# Minibinder recognition of a DUF6314 domain-containing protein

The target was the DUF6314 domain-containing protein of Alteromonas halophila.

Target sequence: MTSAAGESSNKVKPELADFAGKWRLMRKIVQHNGDVFEFAGDAAFCWREGLLIYKETGLVTAPNGTKMDAERSYLWRRGADSKIDVFFDDNRFFHSFSRHQPVAHHHCGDDHYRVNYTFDTWPVWQSIWKVDGPRKDYKMTSHYYPV

Starting binder sequence: MKMRVYDKDDRLVADVEYDPKTGKISIRAYDNASGKVVDAEADSSERSVSFSSGDFSVTLRLDFLDPNTLLVTLS

Backbone model:
Amino acid sequence: MTSAAGESSNKVKPELADFAGKWRLMRKIVQHNGDVFEFAGDAAFCWREGLLIYKETGLVTAPNGTKMDAERSYLWRRGADSKIDVFFDDNRFFHSFSRHQPVAHHHCGDDHYRVNYTFDTWPVWQSIWKVDGPRKDYKMTSHYYPV
Amino acid sequence: MKMRVYDKDDRLVADVEYDPKTGKISIRAYDNASGKVVDAEADSSERSVSFSSGDFSVTLRLDFLDPNTLLVTLS
């Protein structure tokens, strides 16, 4: 009675509202020289006036064992053609992605940012950033787990 | 953007604040040996900040993950 097609259609790509809530966040940042920084923390998407305020907080551990706590924020809102638009918390545009082709680019000076989102195991999801530039060269992998 | 930097023994070494609109980075470091506070400033074009007071010496590496996100590590 169970069909694989029915199960496949239920592994759906998320819409903006599906991100709302709290997430456990695990991240690795690999610098060009091979240094690995690890992050463990939490992220939340909270509604405000039709957009989601993304905030993450956590602890970064450097290769030499020293640590920092850090936070950052973004704004996520519904864009054209069912895309999701992402802005820095000062409302400057960052990138836009569709749930069907979740890849985006951003240019800032000589730096090129590329992101790949993966939603295949929703509600567990990930992002992979690759940043290339004269003064930045790193890969950042983040895994999000529903809380 | 605010962050706190710790040494290997989980002692607070610095408070760092980054203002992406101005590019200003404000650093308040804590000299454990003397108990004194050392303030320093940098901007978003810099890759490190070094400062000292007596026998206290700190070098912080500054890496931007994106224009609004600063990674601060002890060198």

All structures and outcomes described here were computed, not measured, and real binding may differ.

## The binder's first strand and peripheral contacts

The first design applied p.Lys2His/p.Asp10Gly to the starting binder, which served as the template, the best design so far. Binder Lys2 only grazed target Ala70 and Glu71, while loop residue Asp10 formed a salt bridge with target Lys67. The mutant was classified by prediction as affinity-reducing. Neither new residue held a steady contact. The lost charge pair was a plausible cause, although the replacements were not separated.

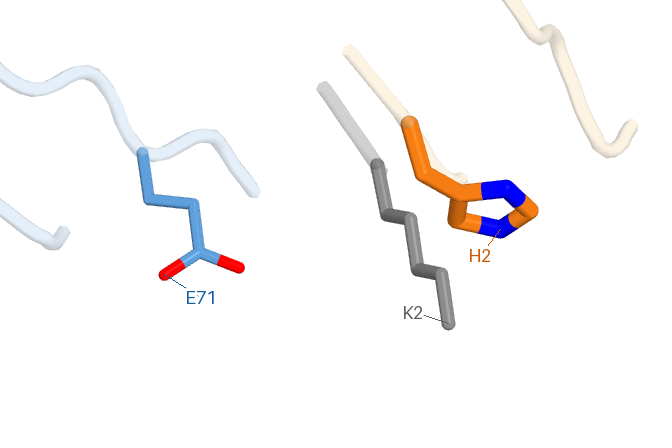
The p.Lys2His replacement near target Glu71, with the old side chain gray, the new one orange and target residues blue. Throughout, dashed lines are the polar contacts of just the one model drawn; the description keeps to bonds found in a majority of the models.

In p.Asp10Gln/p.Thr73Met, the same salt-bridging aspartate changed along with Thr73 of strand 7, which rested on target Phe37 and Ala62. All told, this variant was predicted to bind more weakly. Met73 kept those partners, but neutral Gln10 found none. This again suggested a role for the charge at position 10, without excluding a cost from methionine.

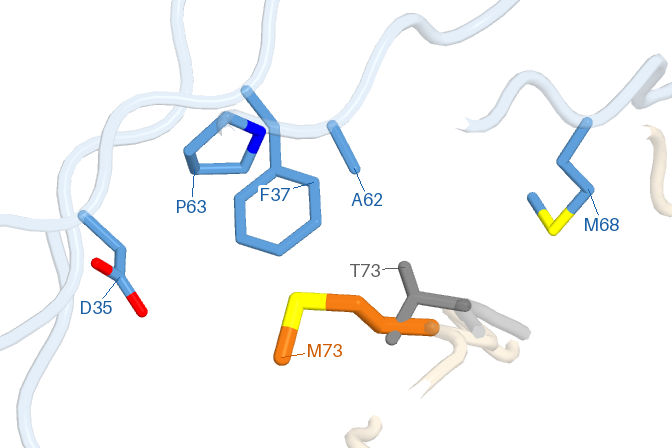
The p.Thr73Met replacement beside target Phe37, Ala62 and Met68.

The p.Tyr6His replacement altered a strand 1 residue that paired backbones with target Lys67, packed against Lys67 and Asp69, and hydrogen-bonded to Asp69. Were the binder to take it on, the expected result would be a loss of binding. His6 kept the hydrogen bonds but no longer packed on Asp69. Its smaller, more polar ring probably covered this target strand less well.

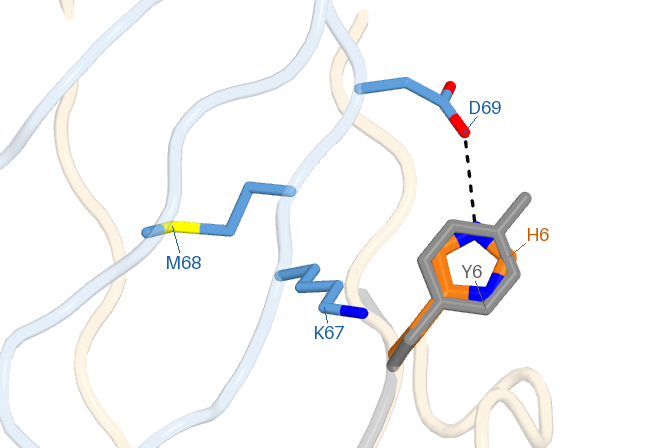
The p.Tyr6His replacement against target Lys67, Met68 and Asp69.

## Strands 6 and 7 around target Phe37

Binder Leu71, the strand 7 site of p.Leu71Ile, lay on the hydrophobic patch of target Phe37, Val60 and Met68. The computed classification was affinity-enhancing, and this design became the template. Ile71 touched the same residues, while binder Asp63 gained packing on Phe37 and Thr73 lost it. Isoleucine's β-branched side chain favors strands and may have seated this one better.

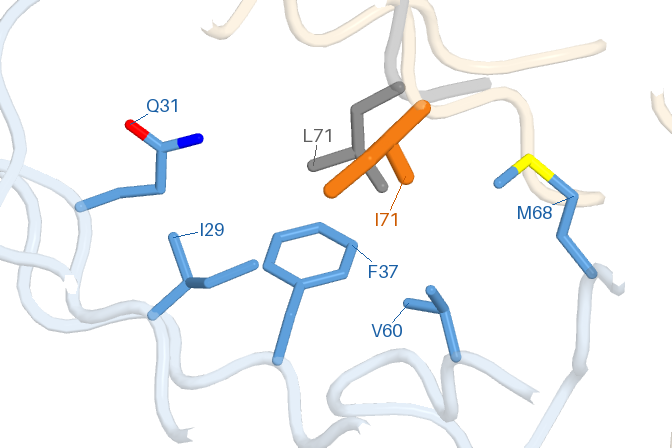
The p.Leu71Ile replacement among target Phe37, Val60 and Met68.

The p.Asp63Ile design changed a strand 6 aspartate that hydrogen-bonded to target Gln31 and leaned on Phe37. On balance, the variant was modelled as binding far more weakly. Ile63 still met Phe37 but could not bond to Gln31, and binder Arg61 slipped off Phe37. The position apparently needed a polar group despite its aromatic neighbor.

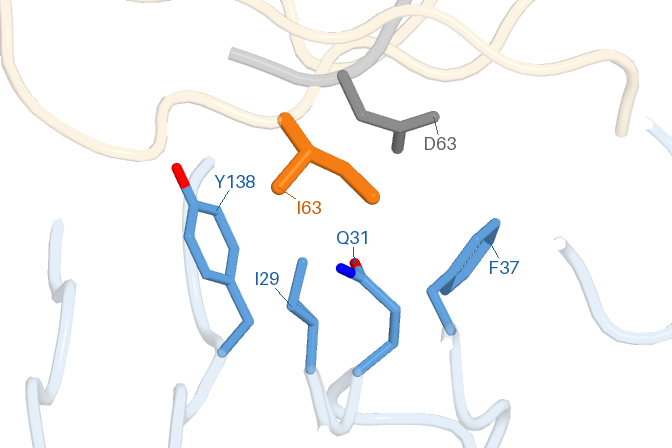
The p.Asp63Ile replacement near target Gln31 and Phe37.

Next along strand 6, p.Phe64Glu replaced a ring that packed against target Lys136. With this change, the predicted result was a large loss of binding. No reliable arrangement of the complex emerged, leaving no contacts to explain it. Glutamate might have been expected to suit a lysine, but the ring's hydrophobic bulk perhaps mattered more, at the interface or within the binder.

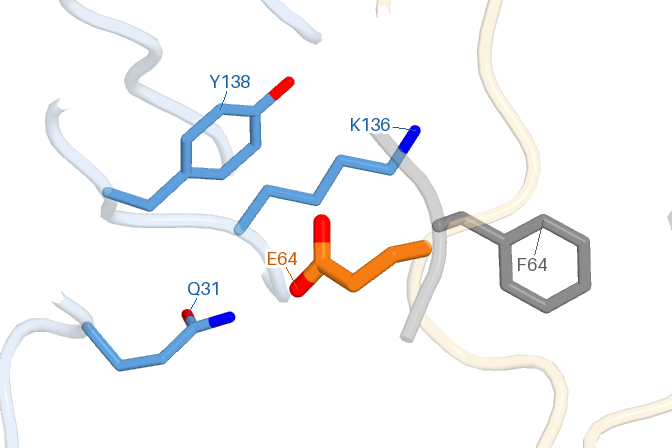
The p.Phe64Glu replacement near target Gln31, Lys136 and Tyr138.

## The target strand from Asn64 to Asp69

The p.Arg4Asn/p.Val5Leu design altered strand 1, where Arg4 made backbone bonds and a salt bridge with target Asp69, and Val5 brushed target Lys67 and Met68. Prediction classed the mutant as affinity-reducing. Asn4 preserved the backbone pairing and hydrogen-bonded to Asp69, while Leu5 remained marginal. Loss of the salt bridge was a likely contributor, though binder Ile71 also lost touch with Met68 and neither replacement was tested alone.

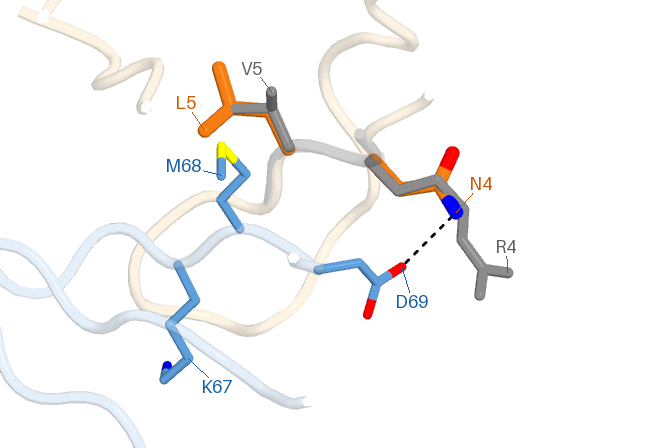
The p.Arg4Asn/p.Val5Leu replacements alongside target Lys67, Met68 and Asp69.

With p.Tyr6Trp, a larger ring took the place of the tyrosine lying over target Lys67 and Asp69. Overall, the variant was expected to bind about as well as the template, which was retained. Trp6 maintained the tyrosine's contacts and also reached target Met68. The site seemed to accept extra aromatic surface without rewarding it.

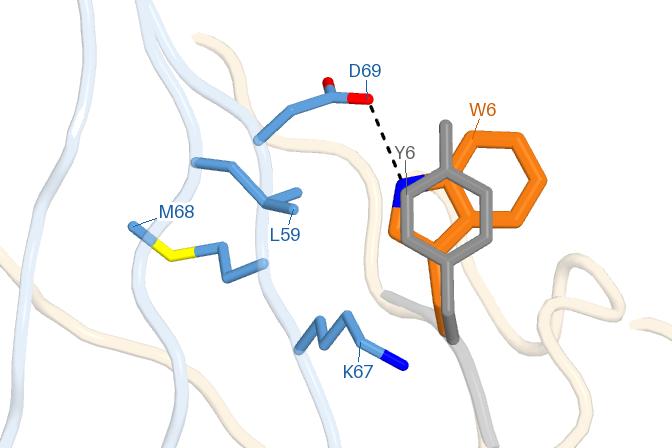
The p.Tyr6Trp replacement beside target Leu59, Lys67, Met68 and Asp69.

The p.Lys8Arg replacement concerned a loop lysine that skimmed target residues Asn64 to Lys67. Were the binder to adopt it, the prediction would be essentially no change in binding, so it was not kept. Arg8 hydrogen-bonded to the backbone of Asn64. Such a peripheral bond may have done little more than replace one to water.

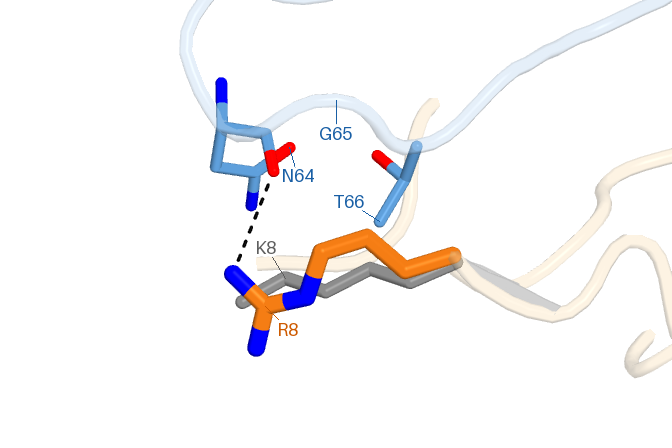
The p.Lys8Arg replacement near target Asn64, Gly65 and Thr66.

## The hairpin of strands 6 and 7 and the flanking contacts

The p.Tyr6His/p.Leu65Tyr design changed both the tyrosine over target Lys67 and Asp69 and a strand 6 leucine that packed on target Ile29 and Tyr138. Its predicted classification was affinity-reducing. His6 again lost packing on Asp69. Tyr65 hydrogen-bonded to target Arg27 and packed on Arg27, Ile29, Arg72 and Met140, but binder Asp63 lost its bond to Gln31. Since histidine had already been unfavorable alone, the tyrosine's own effect remained uncertain.

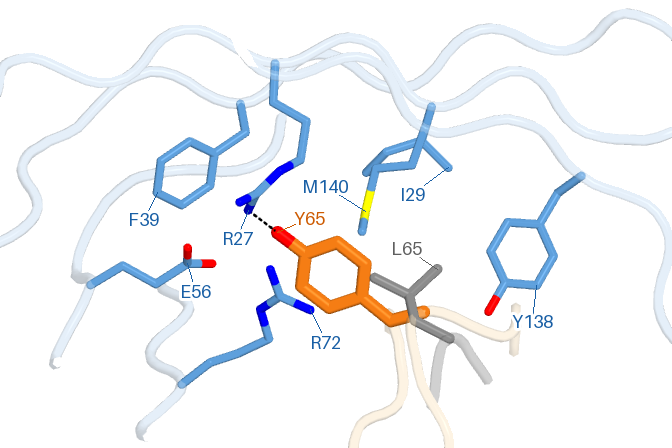
The p.Leu65Tyr replacement among target Arg27, Ile29, Arg72, Tyr138 and Met140.

In p.Glu46Asp/p.Asp66Ser, loop residue Glu46 had no steady partner, whereas Asp66, ending strand 6, made a salt bridge with target Arg72, hydrogen-bonded to Tyr74 and packed on Phe88 and Tyr113. All told, the variant was predicted to bind more strongly, and it became the template. Asp46 stayed clear of the target. Ser66 kept only Tyr113, while binder Asn68 exchanged its bond to target Arg92 for one to Tyr74. Removing a charge from aromatic surroundings may have outweighed the lost salt bridge, but neither replacement could be credited alone.

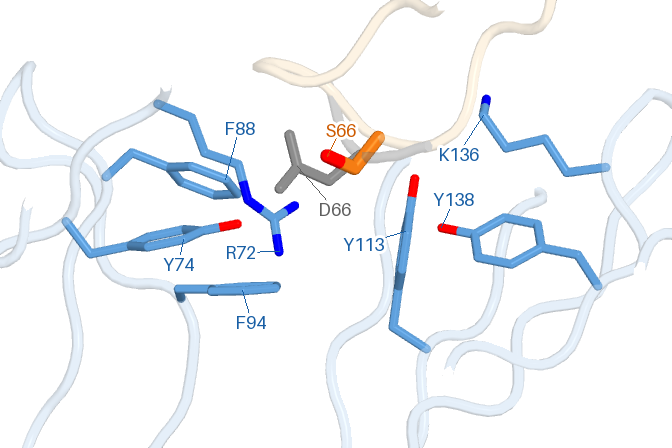
The p.Asp66Ser replacement near target Arg72, Tyr74, Phe88 and Tyr113.

The p.Lys8Tyr design returned to the loop lysine at the fringe of target Asn64 to Lys67. Adopting it was expected to leave binding much the same, and the template stood. Tyr8 hydrogen-bonded to Asn64 and packed on Asn64 and Thr66. As with arginine, added contacts at this edge appeared to be worth little.

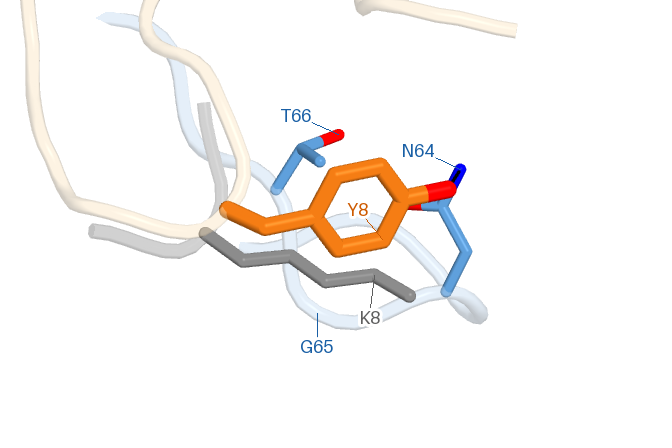
The p.Lys8Tyr replacement near target Asn64, Gly65 and Thr66.

In p.Asp63Met/p.Ile71Leu, the aspartate bonded to target Gln31 was replaced, and Ile71, then on target Phe37 and Val60, reverted to leucine. The mutant was computed to be strongly affinity-reducing. Met63 packed on Gln31 and Phe37 without a hydrogen bond, Leu71 added Met68, and binder Arg61 lost its salt bridge to target Asp35. Both replacements ran against earlier preferences, so both may have contributed.

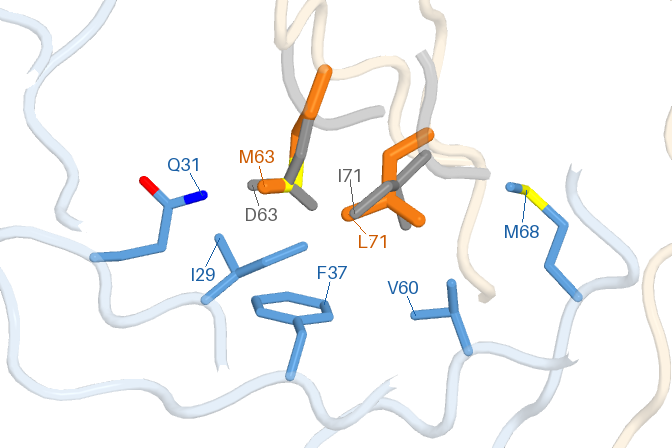
The p.Asp63Met/p.Ile71Leu replacements around target Gln31, Phe37, Val60 and Met68.

The p.Asn68Ile/p.Leu74Pro design altered the hairpin loop and strand 7. Binder Asn68 bonded to target Tyr74 and packed on it and Phe88, while binder Leu74 made backbone bonds to target Asn64 and Thr66. Taken together, the variant was predicted to bind far more weakly. The complex could not be modelled with confidence. Isoleucine lacks a polar side chain and proline a backbone NH, so either could have broken hydrogen bonds.

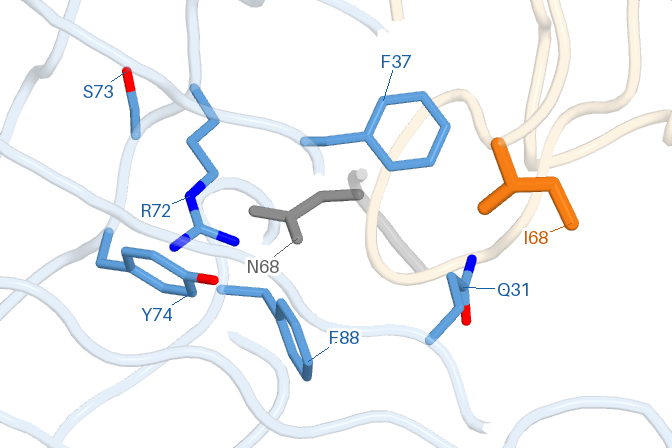
The p.Asn68Ile replacement, laid onto the template's pose, near target Arg72, Tyr74 and Phe88.

The p.Asn68Thr/p.Leu74Ile design changed the same residues, respectively bonded to target Tyr74 and to target Asn64 and Thr66. Were the binder to take on this pair, the modelled result would be a loss of binding. Ile74 preserved the leucine's contacts, but Thr68 merely grazed target Phe88 and Arg92, and binder Pro67 left Phe88. This pointed toward the loop replacement without isolating it.

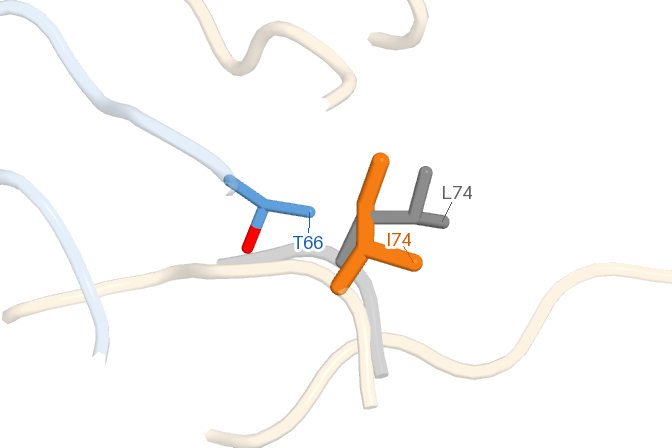
The p.Leu74Ile replacement beside target Thr66.

Within that loop, p.Pro67Val replaced a proline resting on target Phe88. The predicted classification was affinity-neutral, and proline was retained. Val67 packed on the same ring, suggesting that a compact nonpolar side chain sufficed without proline's rigidity.

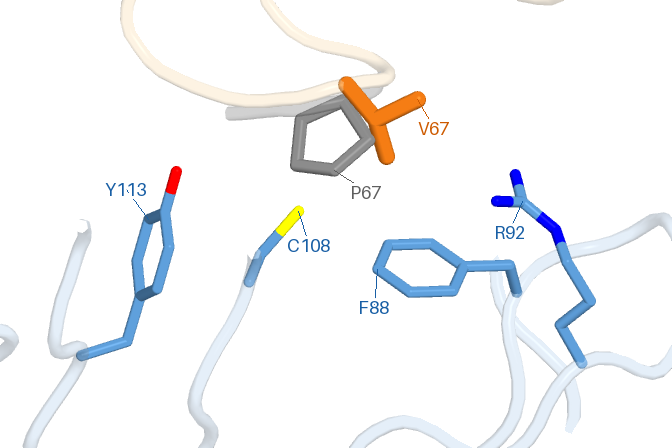
The p.Pro67Val replacement near target Phe88, Arg92, Cys108 and Tyr113.

The p.Leu65Val replacement shortened the leucine that packed on target Ile29 and Tyr138 and bonded to Tyr138 through its backbone. In sum, the variant was expected to bind more weakly. Val65 touched both residues but lost the backbone bond, and binder Ser66 left target Tyr113. Valine probably filled the site less well, and new bonds from binder Arg61 and Asp63 did not compensate.

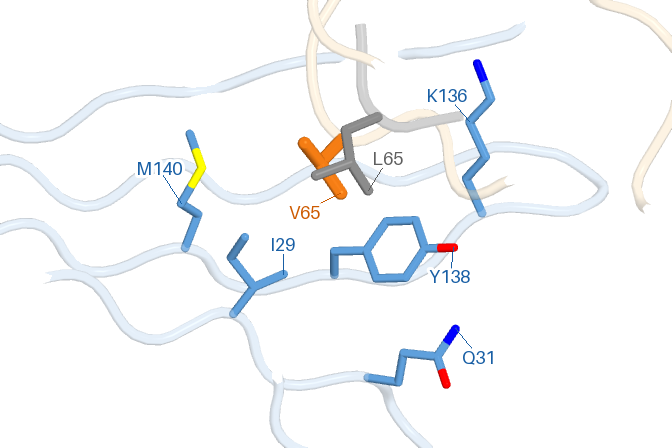
The p.Leu65Val replacement near target Ile29, Tyr138 and Met140.

In strand 7, p.Leu70Phe enlarged a residue that had only slight contact with target Met68. Its introduction was predicted to bring a large loss of binding. No dependable pose was obtained. The contacts did not explain this, but Leu70 may have faced the binder's core, where a bulky ring could disturb the fold.

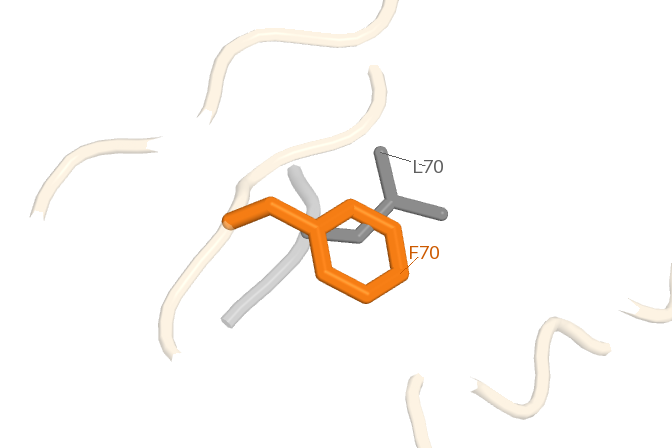
The p.Leu70Phe replacement, with no target residue close enough to be drawn.

The p.Tyr6Phe/p.Arg47Glu design removed the hydroxyl from the ring over target Lys67 and Asp69 and reversed the charge of a loop arginine near target Arg135. Prediction classed it as affinity-neutral, and the template was unchanged. Phe6 kept its Lys67 contacts but lost those with Asp69, and Glu47 found no steady partner. Unless the effects cancelled, neither the Asp69 contacts nor the like-charge repulsion mattered much. Histidine's earlier cost may therefore have reflected its small, polar ring.

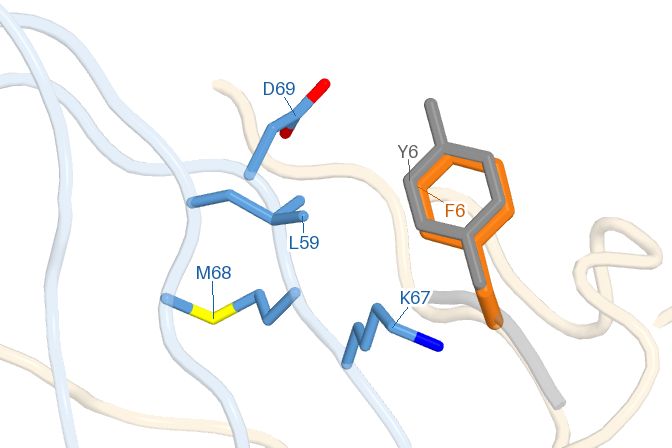
The p.Tyr6Phe replacement beside target Leu59, Lys67, Met68 and Asp69.

## The interface as a whole

The best design carried p.Glu46Asp/p.Asp66Ser/p.Leu71Ile. It had a confidently modelled interface and was predicted to bind far better than the starting binder.

Final binder sequence: MKMRVYDKDDRLVADVEYDPKTGKISIRAYDNASGKVVDAEADSSDRSVSFSSGDFSVTLRLDFLSPNTLIVTLS

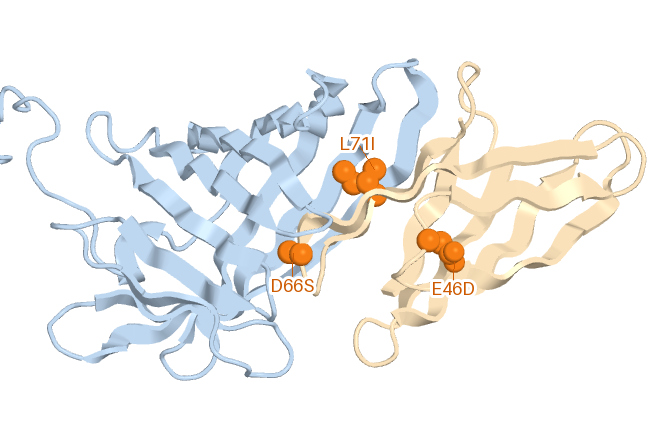
The final complex, with the target pale blue, the binder pale orange and side chains differing from the start as orange spheres.

The predictions favored a binder whose first strand paired with target Lys67 and Asp69 and carried a large aromatic residue at position 6. Opposite charges at binder Arg4 and Asp10 also seemed useful, though they were only changed in combination.

In the hairpin, the predictions preferred isoleucine at 71 on the target's Phe37 patch, aspartate at 63 facing Gln31, and leucine at 65 against Ile29 and Tyr138. Near the target's Tyr74, Phe88 and Tyr113, they favored serine at 66 (tested only with Asp46) and asparagine at 68, with either proline or valine at 67. Binder position 74 supplied backbone bonds to target Asn64 and Thr66.

The predictions argued against hydrophobic residues at binder position 63, glutamate in place of Phe64, a ring in place of Leu70, histidine at 6, valine at 65, and isoleucine at 68 combined with proline at 74. Extra contacts from positions 6 and 8 brought no predicted gain.